Student: The target is a DUF4183 domain-containing protein from Eubacteriales: MVREGDNKMALKLFKLAATAPAITDTNYYYTATAAITVASGASFQLSRTKWSTGSGGTPASFPAKSNGYYNLVVNGVLQQSVFYSVNTASNIHLLNPGTSSYTIPRSAPITLGLAKIDQNSVVIP

The starting design is a 90-residue minibinder: SEDVRRLLRLIRRIYRLARRALPPEWLEKVEKRFRSLEIKARSADPREFYEDADDFLKLVTVKIERADPALGKAAKRILDEANKIIEKNQ

Predicted complex (target, then binder):
């Protein structure tokens, strides 16, 4: 489908803006060796060195979300963004703004997903 | 840096809302984090400042919203502005 206004199909089509949005999905996995308890009003650091990529290595950094969004899933439950923070150079923090502590069991899966939508504006003369 | 100073000003505004909205038992922890942020804002390396600021803003804004929705709405607008500075400096 042409989005630029003129119907440049068959002919000008061949100088068309064929920008396809590129969606990239990157997932990071946290390895916990013990249960995690986050006290009321506190934060807990999920150290970068305990995370792995899908290929099993340690991430050098967490990418900035820029034109995307993070999804943090803790034990199968998607977290609202105000319940965690991501520092791209260092660490991810779990945040507990509630009135009681919570505990993540040992071995519960924690996954950070980054979905980025890259759209390069291509000006076709 | 100018971004650190601007962010600290927004943090101070949320801190003032917290003092209006939150019961005294929560304010001790909030004040401790706020004073720590003031110290870290003067550091030559602002990395810890931005990390702790992001945590503070999220923790405190949610608490304000739950205690006083009208003040929470104001805090959320400040959080949105602060997030622009934090994301710029990631």
């Amino acid at each position: 489908m042409v989005r630029e206004g003129d119907n440049k199909m068959a002919l000008k089509l061949f100088k068309l803006a064929a920008t396809a949005p590129a969606i990239t999905d990157t997932n990071y996995y946290y390895t916990a060796t013990a249960a995690i308890t986050v006290a009321s009003g506190a934060s807990f650091q999920l150290s970068r060195t305990k995370w792995s990529t899908g290929s099993g290595g340690t991430p050098a950094s967490f990418p900035a979300k820029s034109n995307g969004y993070y999804n943090l899933v803790v034990n199968g439950v998607l977290q609202q963004s105000v319940f965690y923070s991501v520092n791209t150079a260092s660490n991810i923090h779990l945040l507990n703004p509630g009135t009681s502590s919570y505990t993540i069991p040992r071995s519960a899966p924690i996954t950070l997903g980054l979905a980025k939508i890259d759209q390069n504006s291509v000006v076709i003369p | 840096s100018e971004d650190v100073r601007r962010l600290l000003r927004l943090i101070r505004r949320i801190y003032r809302l917290a003092r209006r909205a939150l019961p005294p038992e929560w304010l001790e922890k909030v004040e401790k984090r706020f004073r720590s942020l003031e110290i870290k804002a003067r550091s030559a390396d602002p990395r810890e400042f931005y990390e702790d600021a992001d945590d503070f803003l999220k923790l405190v804004t949610v608490k304000i919203e739950r205690a006083d929705p009208a003040l929470g709405k104001a805090a959320k607008r400040i959080l949105d502005e602060a997030n622009k500075i934090i994301e710029k400096n990631q």

How does it sit?

Tutor: The binder's third helix lies across the target's strands and adjoining loops, around target Val82, Ser85, His93, Leu95 and Pro97. Its second helix reaches target Ser40 and Gly41, and its tail meets target Lys65 and Val86. All structures and binding changes here are computed, with none confirmed by measurement.

Student: Taking that as the parent, would it bind better or worse with serine in place of both Glu51 and Asp55?

Tutor: Far worse, by prediction, with no reliable pose. On the third helix, Glu51 hydrogen-bonds to target Asn87 and Ser90, and Asp55 to target Ser85 and His93. Serines may be too short to reach.

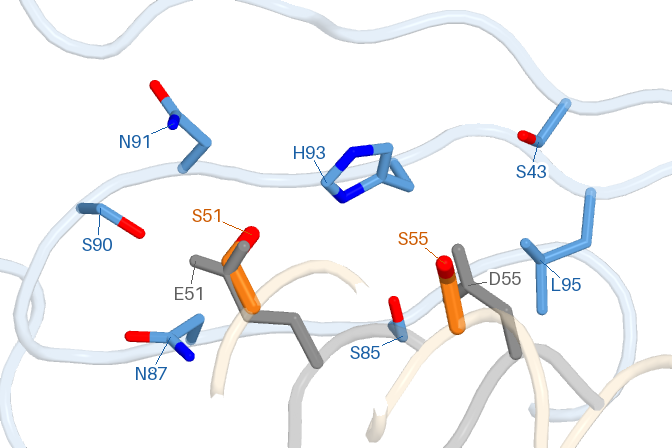
Serines replacing Glu51 and Asp55 near target Asn87 and His93, with old side chains gray, new ones orange and target residues blue. In every panel, a dashed line is a polar contact in that particular model; the text counts only contacts that most of the models share.

Student: Does binding survive aspartate in place of Glu51, leucine in place of Asp54 and phenylalanine in place of Leu59?

Tutor: No, it is predicted to weaken. Asp51 touches target Asn87 without the old hydrogen bonds, and Leu54 still rests on target Ser85. Phe59 meets target Gly41 and Pro97 but loses Leu95 and Asn96, perhaps because a rigid ring fits less well.

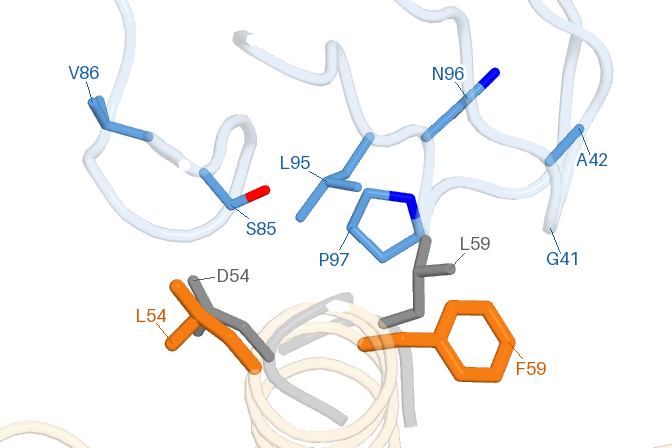
Phenylalanine replacing Leu59 and leucine replacing Asp54, near target Ser85, Leu95 and Pro97.

Student: Gain, loss or no change from tyrosine in place of Lys29 and serine in place of Lys58?

Tutor: A large predicted loss, leaving the pose uncertain. Lys29, on the second helix, bonds to target Ser40's backbone. Lys58 lays its carbon chain against target Val82 and Leu95 and bonds to Tyr84's backbone. Serine probably cannot do both jobs.

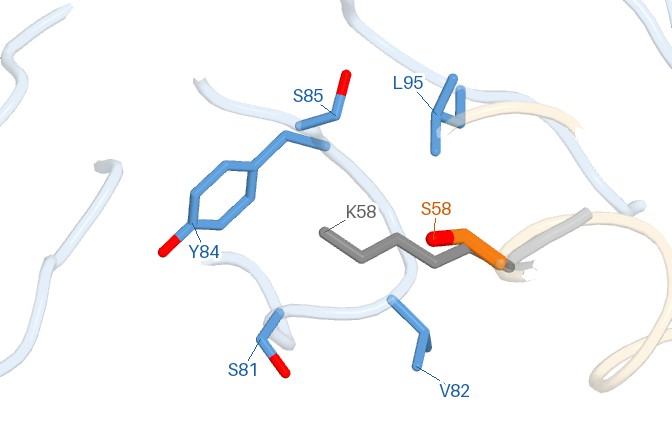
Serine replacing Lys58, overlaid on the parent's pose, near target Val82, Tyr84 and Leu95.

Student: Can a mutant with lysine in place of Arg33, glutamate in place of Lys58 and asparagine in place of Glu87 out-bind the parent?

Tutor: No, it falls far short in the model, without a dependable pose. Arg33 only grazes the target, but glutamate lacks Lys58's hydrogen-bond donor, and neutral asparagine cannot keep Glu87's salt bridge to target Lys65. Either could matter.

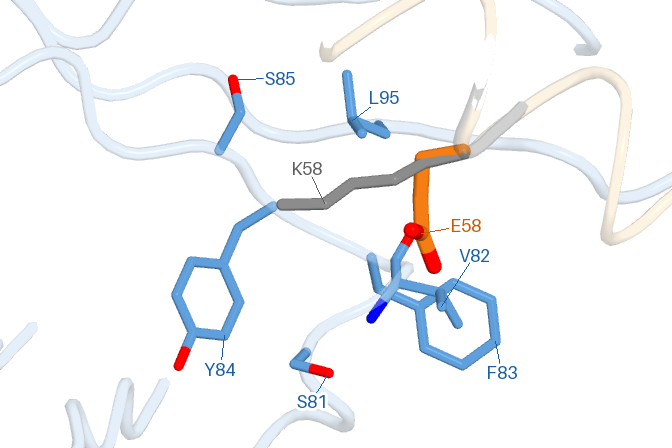
Glutamate replacing Lys58, overlaid on the parent's pose, near target Val82, Tyr84 and Leu95.

Student: Better or worse with leucine in place of Glu51 and histidine in place of Asp55?

Tutor: Better, by prediction, so this becomes the parent. Both positions give up their hydrogen bonds. Leu51 leans on target His93, His55 keeps the packing against target His93 and Leu95, and the binder's Asp54 gains a hydrogen bond to target Ser85. I infer that this patch prefers cover from uncharged side chains larger than serine, though neither mutation is tested alone.

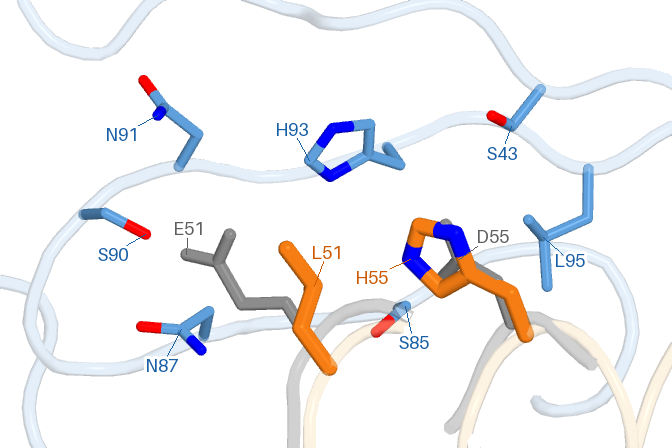
Leucine replacing Glu51 and histidine replacing Asp55, near target Ser85, His93 and Leu95.

Student: Does binding stay intact with tyrosine in place of Asp54, asparagine in place of His55 and isoleucine in place of Val62?

Tutor: No, the prediction drops sharply and no clear pose emerges. Tyrosine may be too bulky for Asp54's bond to target Ser85, and asparagine lacks His55's ring. Isoleucine adds bulk where Val62 meets target Val82 and Pro97.

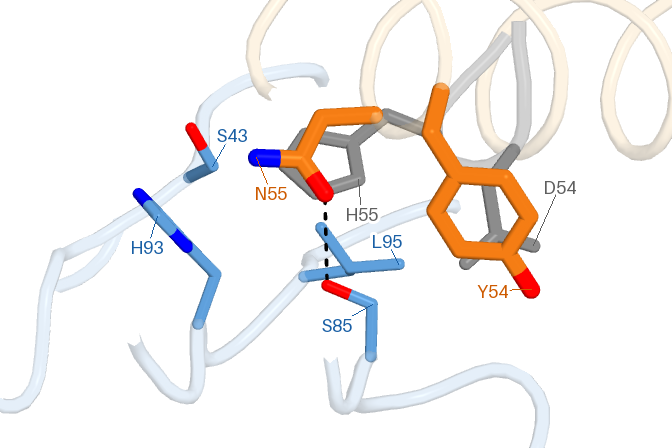
Asparagine replacing His55 and tyrosine replacing Asp54, near target Ser85, His93 and Leu95.

Student: Gain or loss from tyrosine in place of Lys63, tryptophan in place of Leu79 and tyrosine in place of Gln90?

Tutor: A large computed loss. Position 63 trades a bond to target Pro97's backbone for one to Gly41's, and Trp79, on the fourth helix, presses on target Val82. Tyr90 keeps the bond to target Val86 and adds bonds to Asn87 and Thr88. The binder's Leu59 loses touch with target Gly41, but the contacts hardly explain so big a drop.

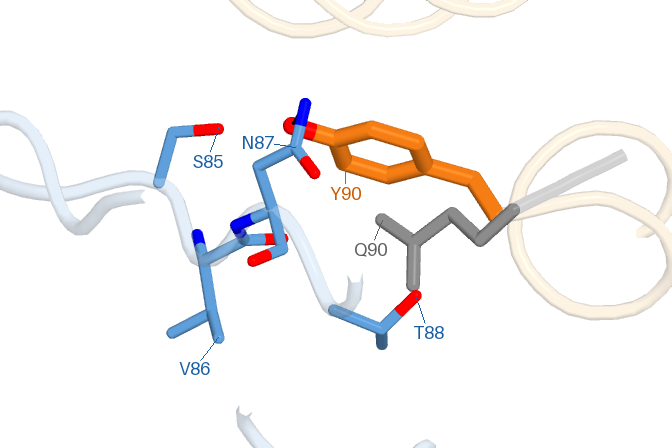
Tyrosine replacing Gln90 near target Val86, Asn87 and Thr88.

Student: Can leucine in place of Pro46, asparagine in place of His55 and threonine in place of Lys58 beat the parent?

Tutor: No, the mutant is predicted to trail badly, with no trustworthy pose. Pro46 has no lasting target contact, though it may shape the third helix. The other mutations shrink side chains that cover target Leu95, a plausible cost.

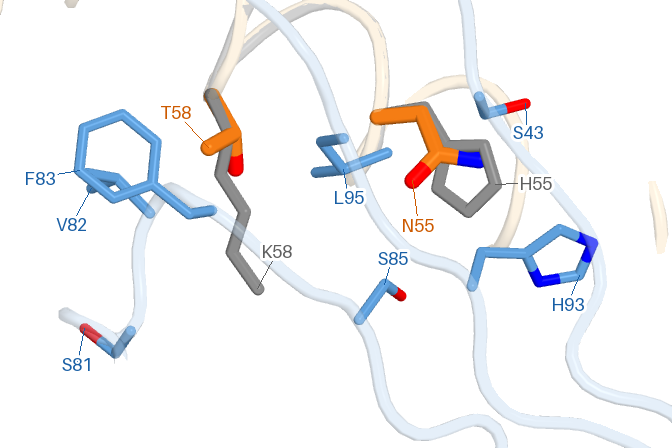
Threonine replacing Lys58 and asparagine replacing His55, overlaid on the parent's pose, near target Val82, His93 and Leu95.

Student: Better or worse with valine in place of Ala18 and serine in place of Gln90?

Tutor: Much worse, the model suggests, and the placement is unclear. Ala18, on the first helix, makes no regular target contact, so valine might disturb the binder's own packing. Serine may not reach target Val86's backbone as the terminal Gln90 does.

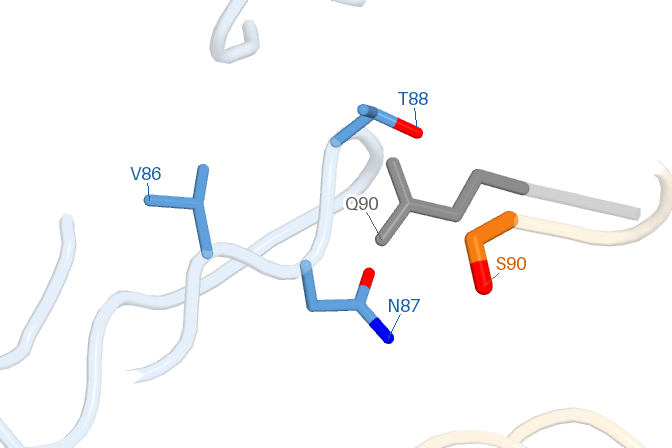
Serine replacing Gln90 near target Val86, Asn87 and Thr88.

Student: Does binding survive methionine in place of Leu59 and serine in place of Val62?

Tutor: No, it is expected to weaken greatly, and the pose is unresolved. Leu59 nestles among target Gly41, Leu95, Asn96 and Pro97, while Val62 bridges target Val82 and Pro97. Flexible methionine and small, polar serine probably fill this largely nonpolar patch poorly.

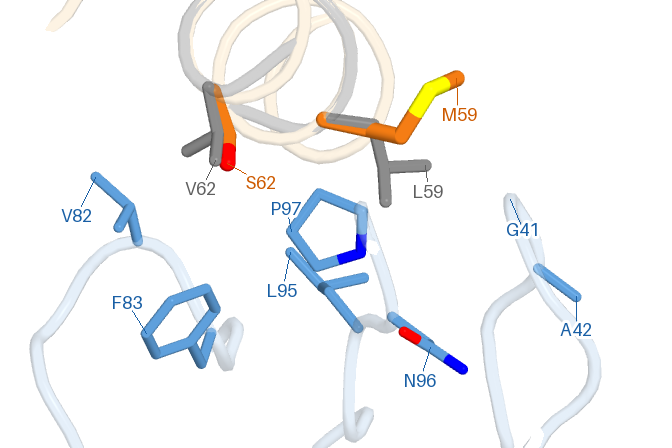
Methionine replacing Leu59 and serine replacing Val62, overlaid on the parent's pose, near target Val82, Leu95 and Pro97.

Student: Gain or loss from aspartate in place of Arg33, valine in place of Leu51 and tryptophan in place of Glu87?

Tutor: A heavy predicted loss, with no convincing pose. Aspartate reverses a charge near target Gly41, valine may fall short of target His93, and tryptophan cannot form the salt bridge to target Lys65. Their shares cannot be separated.

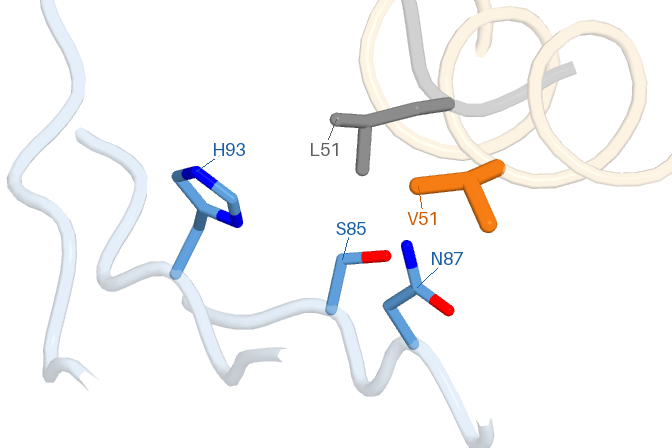
Valine replacing Leu51 near target Ser85, Asn87 and His93.

Student: Can leucine in place of Arg33 and asparagine in place of Arg66 outdo the parent?

Tutor: No, the mutant falls short in prediction. Arg33's light touch on target Gly41 disappears, as does Arg66's on target Pro97 and Gly98. The binder's Lys29 and Lys63 gain hydrogen bonds, so contacts leave this decline unexplained.

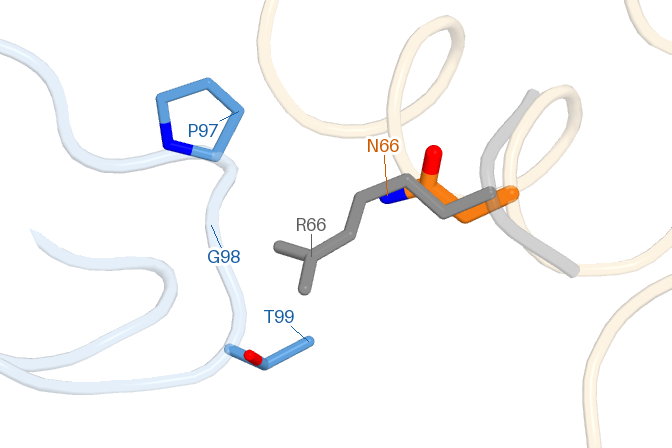
Asparagine replacing Arg66 near target Pro97, Gly98 and Thr99.

Student: Better or worse with asparagine in place of Arg33, methionine in place of Lys58 and tryptophan in place of Lys63?

Tutor: Far worse, as modelled, without a settled pose. Methionine resembles Lys58's carbon chain but lacks its amine, hinting that the bond to target Tyr84 matters. However, Arg33's slight contact and Lys63's bond to target Pro97 are also at stake.

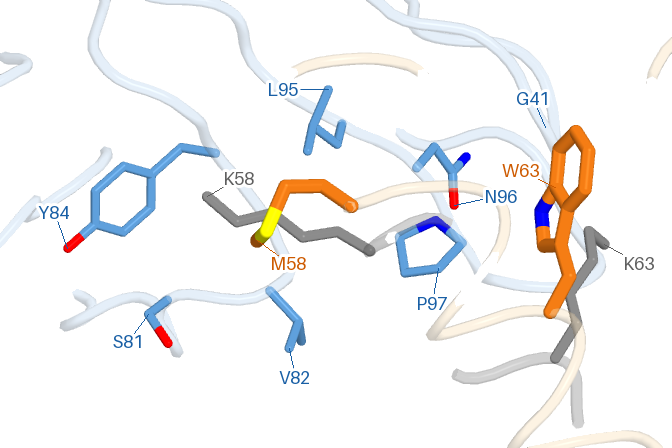
Methionine replacing Lys58 and tryptophan replacing Lys63, near target Val82, Tyr84 and Pro97.

Student: Does binding hold with leucine in place of His55 and isoleucine in place of Leu59?

Tutor: No, predicted binding falls steeply. Leu55 keeps target Leu95 but loses His93. Ile59 merely brushes target Gly41 and Pro97, and the binder's Gln90 loses its bond to target Val86. Shape seems to matter here beyond greasiness.

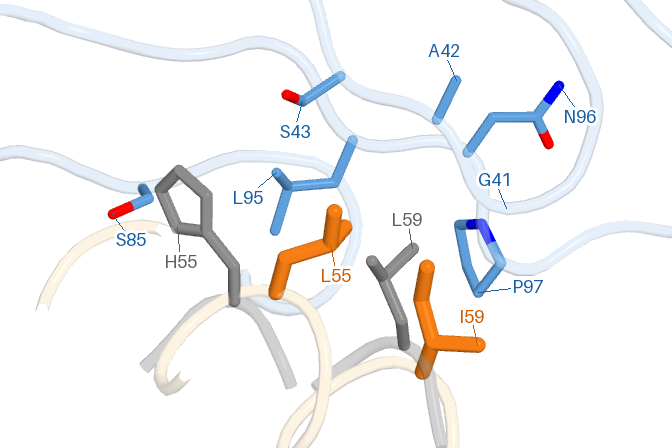
Isoleucine replacing Leu59 and leucine replacing His55, near target Gly41, Leu95 and Pro97.

Student: Gain or loss from arginine in place of Lys63, leucine in place of Arg66 and phenylalanine in place of Leu79?

Tutor: A predicted gain, making this the parent. All three only skim the target: Arg63 at Pro97 and Thr99, without the old backbone bond, Leu66 at Pro97 and Gly98, and Phe79 at Val82. Meanwhile, the binder's Trp26 and Lys29 gain hydrogen bonds to target Ser40, and Trp26 packs against target Pro97. The benefit may be indirect, through a better-seated second helix.

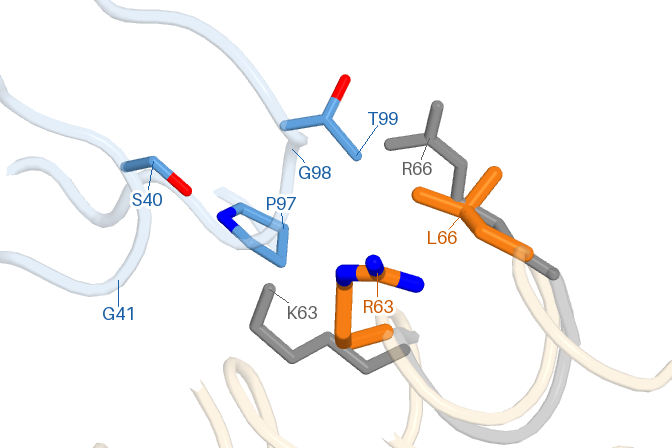
Arginine replacing Lys63 and leucine replacing Arg66, near target Ser40, Pro97 and Thr99.

Student: Can phenylalanine in place of Arg47 and isoleucine in place of Val62 out-bind that parent?

Tutor: No, the mutant is predicted to bind worse. Phe47, early in the third helix, meets target Asn87 and Ala89, where arginine had no steady contact. Ile62 keeps valine's partners, target Val82 and Pro97. The contacts offer no clear cause.

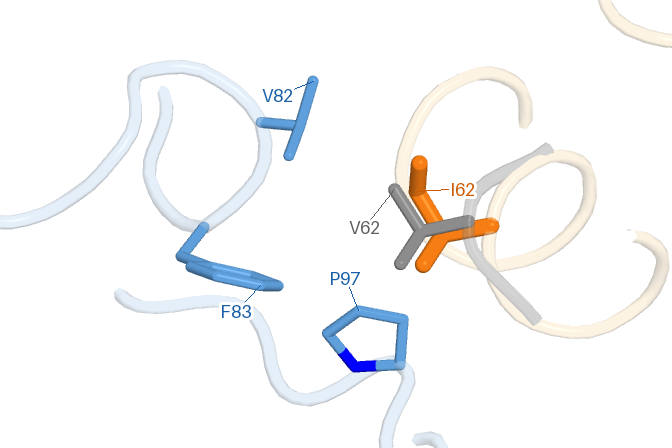
Isoleucine replacing Val62 near target Val82, Phe83 and Pro97.

Student: Which design comes out best?

Tutor: The one carrying Leu51, His55, Arg63, Leu66 and Phe79, predicted to bind far better than the start, with a confidently modelled interface: SEDVRRLLRLIRRIYRLARRALPPEWLEKVEKRFRSLEIKARSADPREFYLDADHFLKLVTVRIELADPALGKAAKRIFDEANKIIEKNQ

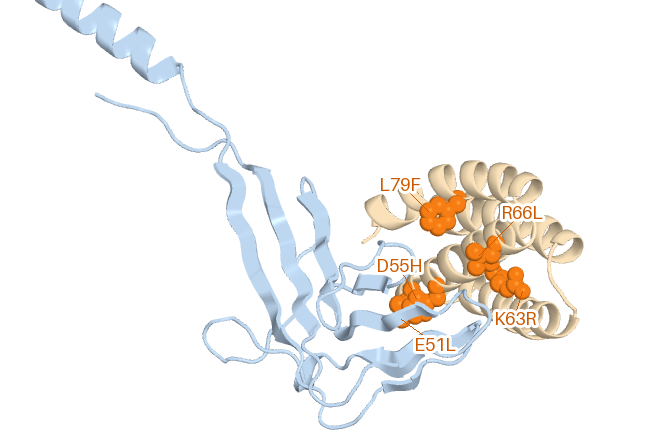
The final complex, with the target pale blue, the binder pale orange and side chains that differ from the start as orange spheres.

Student: So what does this target want?

Tutor: The predictions favor a closely fitted third helix: Leu51 and His55 covering target His93, with Leu59 and Val62 on the patch around target Val82, Leu95 and Pro97. They favor Lys58 for both packing and backbone hydrogen bonds, and Asp54 bonding to target Ser85. Around that core, the binder's Trp26, Lys29 and Arg33 hold target Ser40 and Gly41, Glu87 pairs with target Lys65, and Gln90 bonds to target Val86.

They disfavor shrinking the central side chains, replacing Lys58, reshaping Leu59 or removing Glu87's charge, and extra contacts alone guarantee nothing. Since every mutant combines mutations, these preferences for single positions remain inferences.